# Mutations in a minibinder against a c-type cytochrome

An arginine on a helix marks this binding site, offering both a positive charge to pair with and a long side chain to lean against. The target is an alphaproteobacterial c-type cytochrome associated with methanol metabolism, and the binder is a helical miniprotein of 67 residues.

Target sequence: MQPDGTTDWATFNGFRRYSGNCLACHGPDGAGSSFGPALMESLKVLTYEQFYEVVVNGKTDVNTATTLKMPALGTDRNVMCYIDDIYAYLKARSDRAIGPGRPAKHDPKPPEAAEAEAACMAD

Starting binder: LHEIYRIIKKLVSENQFDKAIDILHDLLVEYHDLHKKSGGKSEKDKAIIFFLTKLFQYVVQKEILMD

In silico complex, binder last:
């Protein structure tokens, strides 16, 4: 986060990809909903690797037949090609480095990000 | 809800994704708060949340296609 409130590309794109892929269950701003936990709170204790493992493999409560489930998303390229961006956004929310809502200002998309995106989506 | 839908569609057609998202974000925060205060039992607020969430996803996808 820049002092003037400008977000880096990864964090801004993470907002968009979170909104398209995660918000339906985890609520606006990573703040949770009746359908899924607040990821901005979860990332205060989860490492990146733990976050990554849950996204890839999903999560189910072990003791009930009616548990809410995080689906395994490891084969969804719309998630996996942007998982680092999604993590960057949610971590920034967790650290309170960015406020709620759409980031007002962001860095332009760097060429490296476009190249990495094209390579990931093609394979 | 028809009024919100029309406003959002117009903003998207004008490439004003930031304004569309701002409107939907504020509404989603409001209705999630109302639903939480009902103890998760307001089916009316739940239905509004689902409608607004789908519309939010639509706007975000349209912006992404403009990259």
């Amino acid at each position: 986060m820049q002092p003037d409130g400008t977000t880096d590309w990864a964090t801004f794109n993470g907002f968009r990809r979170y909104s398209g892929n995660c918000l339906a269950c985890h609520g606006p701003d990573g703040a949770g909903s009746s359908f899924g936990p607040a990821l901005m709170e979860s990332l205060k204790v989860l490492t990146y690797e733990q976050f990554y493992e849950v996204v890839v493999n999903g999560k189910t409560d072990v003791n009930t037949a009616t548990t809410l489930k995080m689906p395994a998303l490891g084969t969804d390229r719309n998630v996996m090609c942007y998982i680092d961006d999604i993590y960057a956004y949610l971590k920034a929310r967790s650290d309170r480095a960015i406020g709620p809502g759409r980031p007002a200002k962001h860095d332009p998309k760097p060429p490296e990000a476009a190249e990495a995106e094209a390579a990931c989506m093609a394979d | 809800l028809h009024e919100i839908y029309r406003i959002i569609k117009k903003l998207v057609s004008e490439n004003q994704f930031d304004k569309a998202i701002d409107i939907l974000h504020d509404l989603l925060v409001e209705y999630h708060d109302l639903h939480k205060k009902s103890g998760g039992k307001s089916e009316k607020d739940k239905a509004i949340i689902f409608f607004l969430t789908k519309l939010f996803q639509y706007v975000v996808q349209k912006e992404i296609l403009m990259d």

That arginine is target Arg16. The binder's third helix lies along target residues 16 to 24, while its second helix mainly meets the target loops around Pro28, Ser34 and Arg102. All structures and effects described here are computed, and none has been confirmed by experiment. Each mutant is made from and compared with the current lead, initially the starting binder.

1. His25Leu + Val60Pro. Binder His25 hydrogen bonds to target Asp29 and the Gly101 backbone, and binder Val60 rests against target Arg16. Predicted affinity decreases sharply, so the starting binder remains the current lead. The mutant cannot be placed reliably on the target. Leucine cannot make histidine's hydrogen bonds and proline tends to break helices, so either mutation could be responsible.

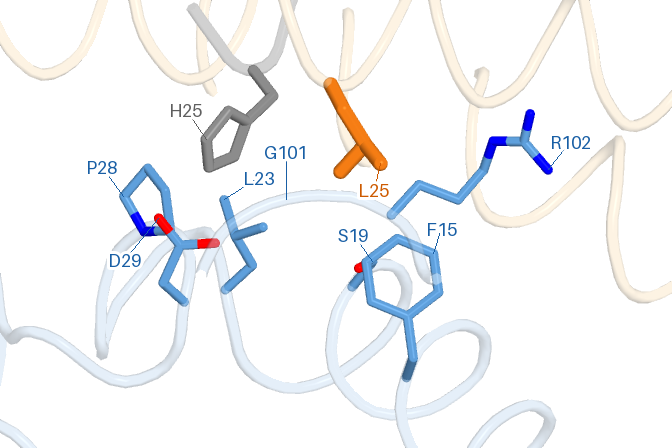
His25Leu, with the old side chain in gray, the new one in orange and target residues, including Pro28, Asp29 and Gly101, in blue. Each close-up shows one of several predicted models, with close polar atoms joined by dashes; the text counts only contacts that most of the models share.

2. Phe50Gln + Asp67Gln. Binder Phe50 has no consistent partner, while Asp67, at the binder's tail, forms a salt bridge with target Arg16. The pair is expected to hurt and is dropped. Binder Gln50 finds no steady partner either, and Gln67 hydrogen bonds to target Arg16. Trading a charge pair for a neutral bond plausibly explains the loss.

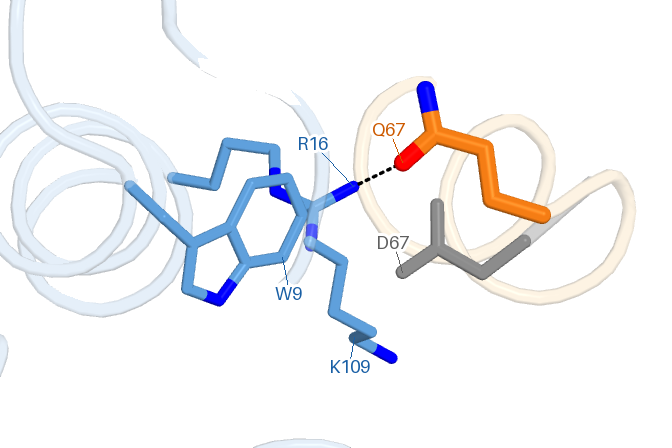
Asp67Gln with target Trp9, Arg16 and Lys109.

3. His35Tyr + Ile64Ser. Binder His35 hydrogen bonds to target Ser34, and binder Ile64 lies against target Arg16 and Arg17. Predicted affinity increases, and this mutant becomes the current lead. Binder Tyr35 covers target Ser34 and Phe35, whereas Ser64 only grazes the arginines. Among other adjustments, binder Leu28 takes over from Phe56 against target Leu23. The larger ring probably suits the target's aromatic loop, though the serine may also contribute.

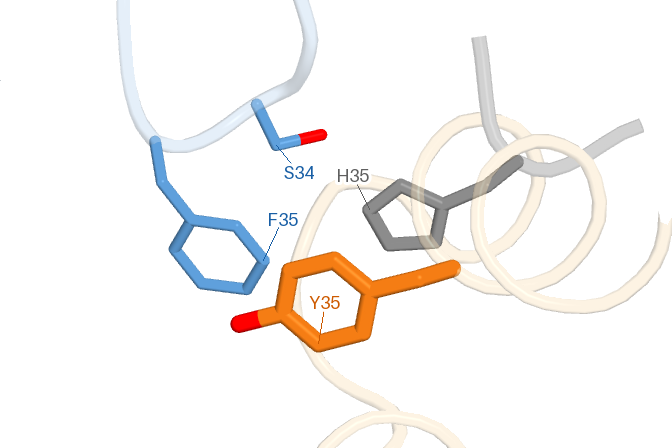
His35Tyr beside target Ser34 and Phe35.

4. Val29Gly + Tyr35Phe. Binder Val29 sits against target Pro28, and binder Tyr35 against target Ser34 and Phe35. The change is predicted to be harmless but brings no clear gain, so the current lead stands. The new phenylalanine keeps the tyrosine's partners, while the glycine hardly reaches target Pro28. This suggests that the ring matters more than its hydroxyl, and that the valine contributes little.

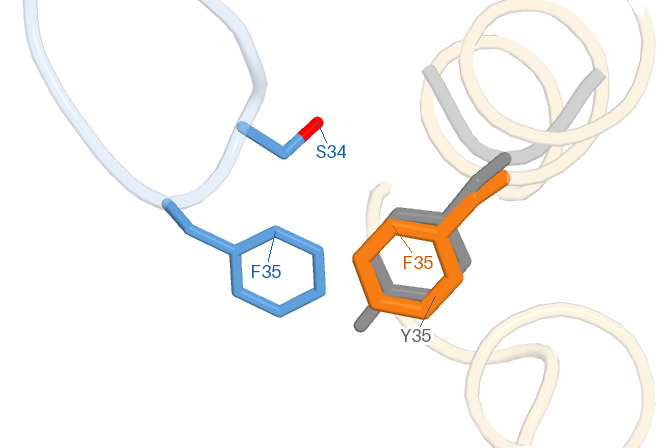
Binder mutation Tyr35Phe beside target Ser34 and Phe35.

5. His32Gln + Thr53Ile. Binder His32 touches target Ala24, Pro28 and Phe35 in the current lead, and binder Thr53 touches target Ala24. These mutations are expected to help, and both are carried forward. Binder Gln32 retains target Pro28, while binder Ile53 spans target Leu23 and Ala24. Binder Phe50 also settles against target Phe35. Isoleucine likely matches the nonpolar leucine and alanine patch better than threonine, but its share cannot be separated from the glutamine's.

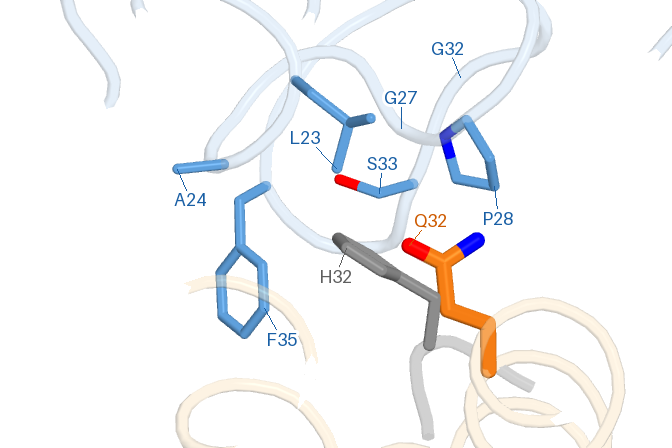
His32Gln among target residues including Ala24, Pro28, Gly32, Ser33 and Phe35.

6. His25Arg + Val60Asp. Binder His25 hydrogen bonds to target Asp29, and binder Val60 contacts target Arg16 and Ser19. The combination is predicted to be very harmful and is discarded. Binder Arg25 does form a salt bridge with target Asp29, but binder Asp60 loses target Ser19 and lies against Arg16 without a salt bridge. Placing a charge where a nonpolar side chain sat may cost more than the new bridge returns.

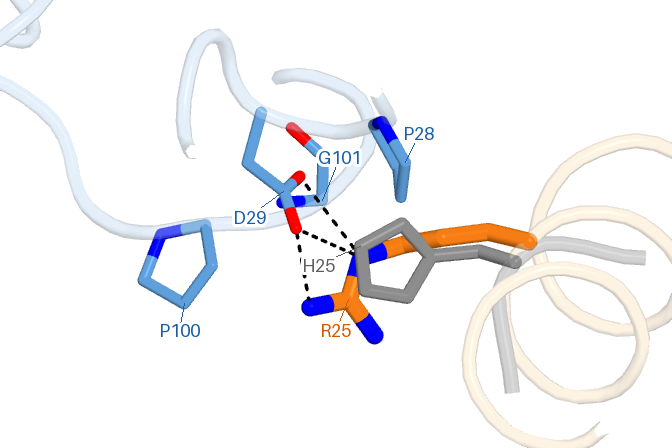
His25Arg with target Pro28, Asp29, Pro100 and Gly101.

7. Phe50Ala + Val60Pro. Binder Phe50 leans on target Phe35, and binder Val60 on target Arg16 and Ser19. Predicted affinity decreases greatly, and neither mutation is kept. The binder shifts on the target: Ala50 has no lasting contact, Pro60 meets target Arg16 and Arg17, and binder His25 loses its bond to target Asp29. A distorted third helix, the missing ring or both could drive the shift.

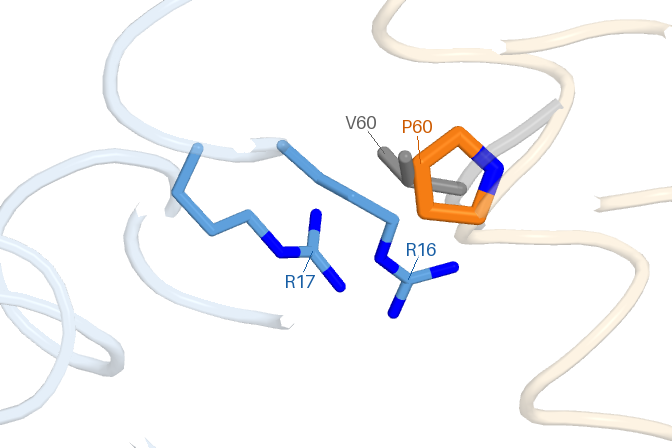
Val60Pro near target Arg16 and Arg17, with the old binder overlaid on the new pose.

8. Leu28Met + Gln57Leu. Binder Leu28 contacts target Pro28, and binder Gln57 lies over target Gly20. This mutant is expected to hurt badly, leaving the current lead in place. Binder Met28 contacts target Leu23 instead, and binder Leu57 stays on target Gly20. Binder Gln32 and Glu63 lose their packing against target Pro28 and Arg16, respectively. These modest changes do not readily explain so large a loss.

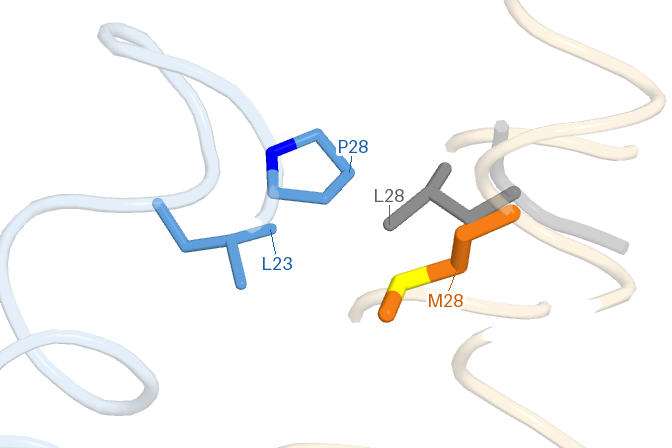
Leu28Met with target Leu23 and Pro28.

9. Phe17Leu + Phe56Tyr. Binder Phe17 just brushes target Arg102, while binder Phe56 nestles among target Phe15, Ser19 and Leu23. The pair is predicted to be strongly harmful and is set aside. Binder Leu17 has no stable contact, and Tyr56 keeps target Ser19 and Leu23 but loses Phe15. The added hydroxyl may be unwelcome in this largely nonpolar spot, or the smaller leucine may unsettle the binder's own fold.

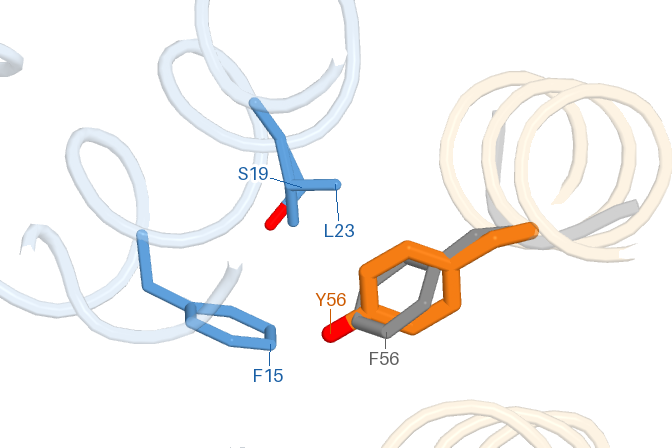
Phe56Tyr with target Phe15, Ser19 and Leu23.

10. Phe56Leu + Val60Leu. Binder Phe56 contacts target Phe15, Ser19 and Leu23, and binder Val60, one helical turn along, contacts target Arg16 and Ser19. Predicted affinity increases, making this the current lead. Binder Leu56 only skims target Ser19 and Leu23, while Leu60 keeps the valine's partners. The contacts alone do not explain the gain. Moving bulk from position 56 to 60 may let the binder's helix seat better.

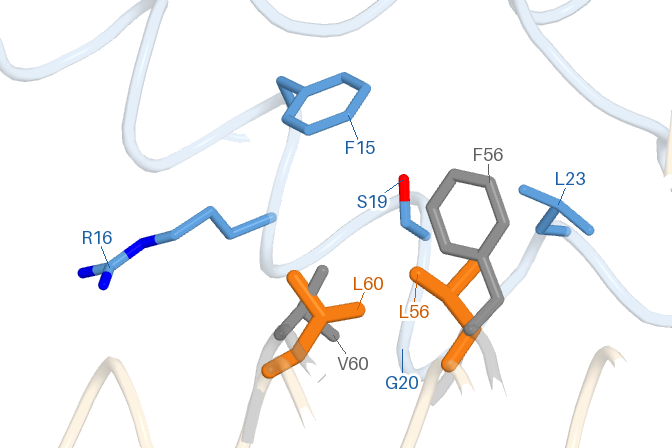
Phe56Leu + Val60Leu with target Phe15, Arg16, Ser19, Gly20 and Leu23.

11. Leu56Asn + Glu63Lys. Binder Leu56 lightly touches target Ser19 and Leu23, and binder Glu63 forms salt bridges with target Arg16 and Arg102. The mutations are expected to hurt severely and are not adopted. No dependable bound arrangement emerges. A lysine between arginines would probably be repelled, and the polar asparagine may add to the penalty.

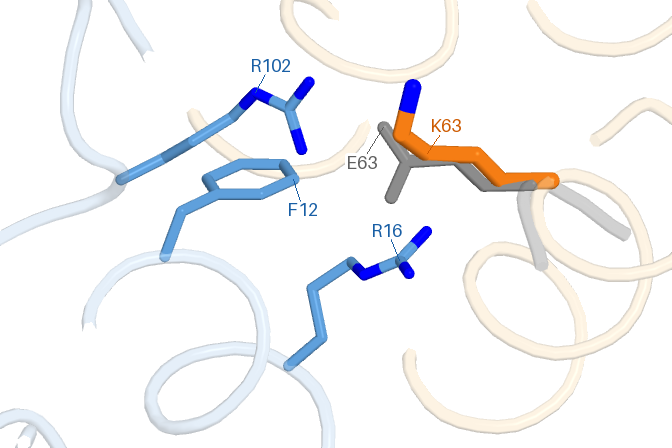
Glu63Lys with target Phe12, Arg16 and Arg102, the mutant overlaid on the earlier design's pose.

12. Leu28Tyr + Glu63Asp. Binder Leu28 sits at the fringe of target Leu23 and Pro28, while binder Glu63 bridges target Arg16 and Arg102. Predicted affinity decreases steeply, and the current lead is unchanged. The mutant's position on the target is too uncertain to read contacts from. Aspartate keeps the charge but may be too short to span the arginines, and tyrosine may crowd the interface.

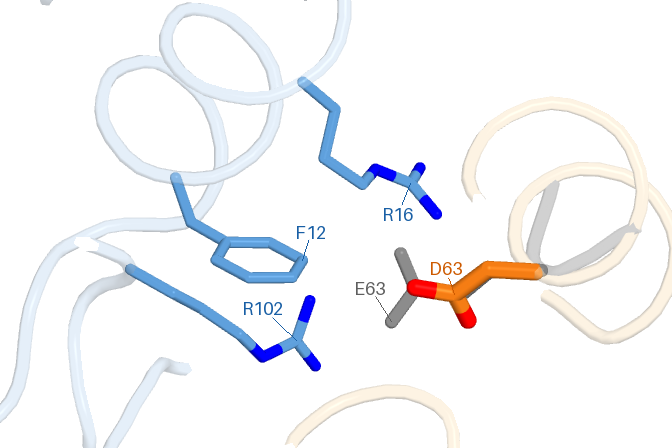
Glu63Asp with target Phe12, Arg16 and Arg102, the mutant overlaid on the earlier design's pose.

13. Ser64Asp + Asp67Gln. Binder Ser64 scarcely meets target Arg16 and Arg17. Binder Asp67 now rests on target Trp9 and forms salt bridges with target Arg16 and Lys109. This mutant is predicted to be highly harmful and is dropped. Binder Asp64 gains salt bridges to target Arg16 and Arg17, but binder Gln67 keeps only a faint contact with target Trp9. An acid at 64 apparently cannot stand in for the one at the tail.

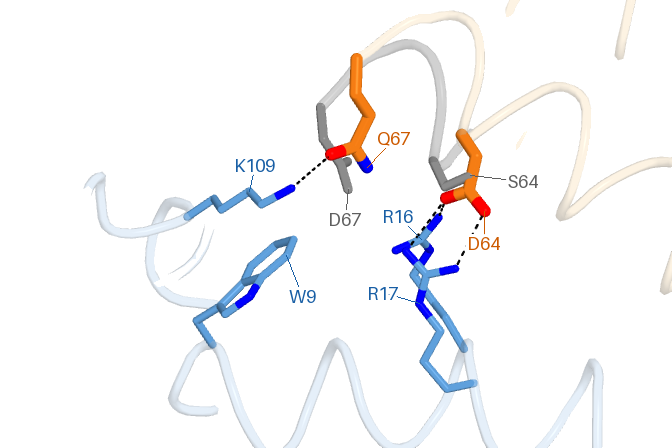
Ser64Asp + Asp67Gln with target Trp9, Arg16, Arg17 and Lys109.

14. Asp22Glu + Asp67Pro. Binder Asp22 makes marginal contact with target Arg102, and binder Asp67 engages target Trp9, Arg16 and Lys109. Predicted affinity decreases by a wide margin, so neither mutation stays. Neither new residue holds a target contact. Binder Glu63 loses its bridge to target Arg16, although binder Asp18 gains one to target Arg102. Removing the tail's acidic side chain is again the likely cause.

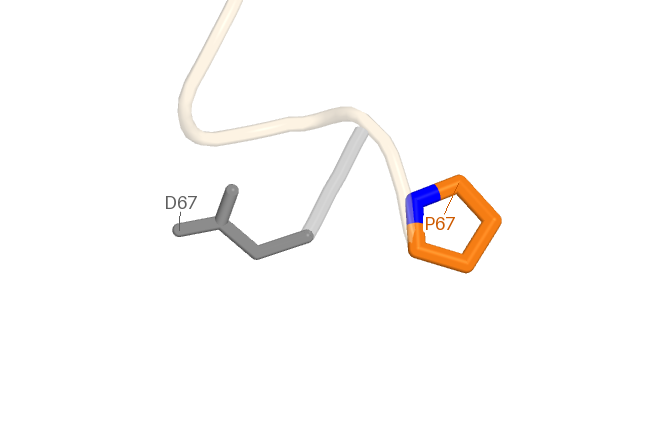
Asp67Pro, with the old binder overlaid on the new pose and no target residue near enough to draw.

15. Val29Ile + Ile53Met. Binder Val29 touches target Pro28, and binder Ile53 covers target Leu23 and Ala24. The pair is expected to hurt greatly and is discarded. Binder Ile29 still meets target Pro28, but binder Met53 reaches only target Ala24. Binder Gln32 also loses a hydrogen bond to the target's Gly32 backbone. Methionine may fit the patch less snugly, or the extra bulk at 29 may nudge the second helix.

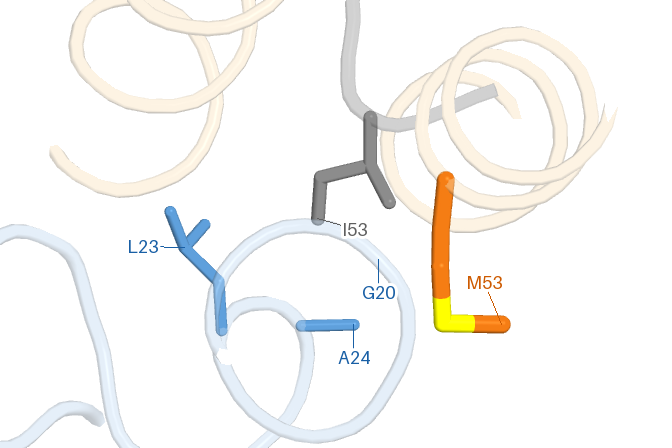
Ile53Met with target Gly20, Leu23 and Ala24.

16. Tyr35His + Leu60Ile. Binder Tyr35 lies against target Ser34 and Phe35, and binder Leu60 against target Arg16 and Ser19. The mutant is predicted to be harmful, and the current lead holds. Binder Ile60 keeps the leucine's partners, but His35 only grazes target Ser34, and binder Lys46 loses target Phe35. Reduced coverage of that loop is the likelier cause, although isoleucine's different branching could matter.

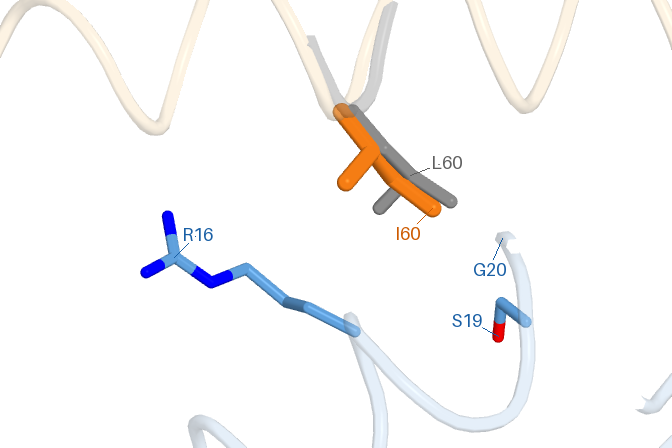
Leu60Ile with target Arg16, Ser19 and Gly20.

The best design overall is mutant 10, which carries His32Gln + His35Tyr + Thr53Ile + Phe56Leu + Val60Leu + Ile64Ser. Its predicted affinity is far above that of the starting binder, and its interface is modelled with confidence.

Final binder: LHEIYRIIKKLVSENQFDKAIDILHDLLVEYQDLYKKSGGKSEKDKAIIFFLIKLLQYVLQKESLMD

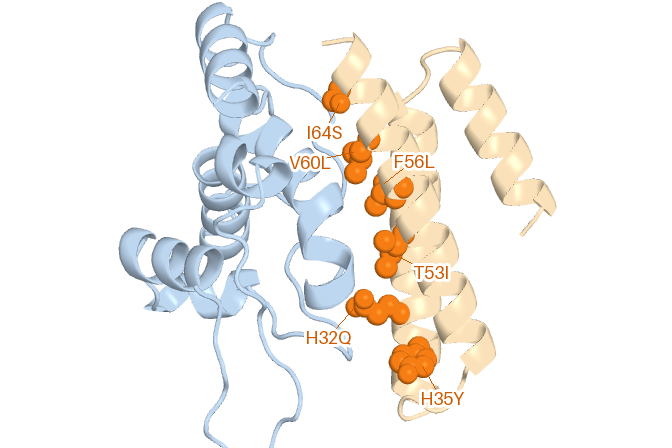
The whole final complex, with the target in pale blue, the binder in pale orange and side chains that differ from the start as orange spheres.

Because the mutations come in pairs, preferences at single positions are inferences. The predictions favor acidic side chains facing the target's basic cluster: binder Glu63 between target Arg16 and Arg102, and binder Asp67 between target Arg16 and Lys109. Along the binder's third helix they favor nonpolar side chains, with isoleucine at 53 over target Leu23 and Ala24, leucine at 56, and leucine at 60 against target Arg16 and Ser19. On the second helix they favor tyrosine or phenylalanine at 35 against target Ser34 and Phe35, with binder His25 and Gln32 supplying hydrogen bonds to target Asp29 and the Gly32 backbone.

In the binder, the predictions argue against proline or aspartate at 60, added polarity at 56, a shorter or positive side chain at 63, and loss of the aspartate at 67. Methionine or tyrosine at 28 and methionine at 53 also appear only in disfavored mutants. An extra salt bridge is no guarantee of higher predicted affinity when existing contacts are lost along with it.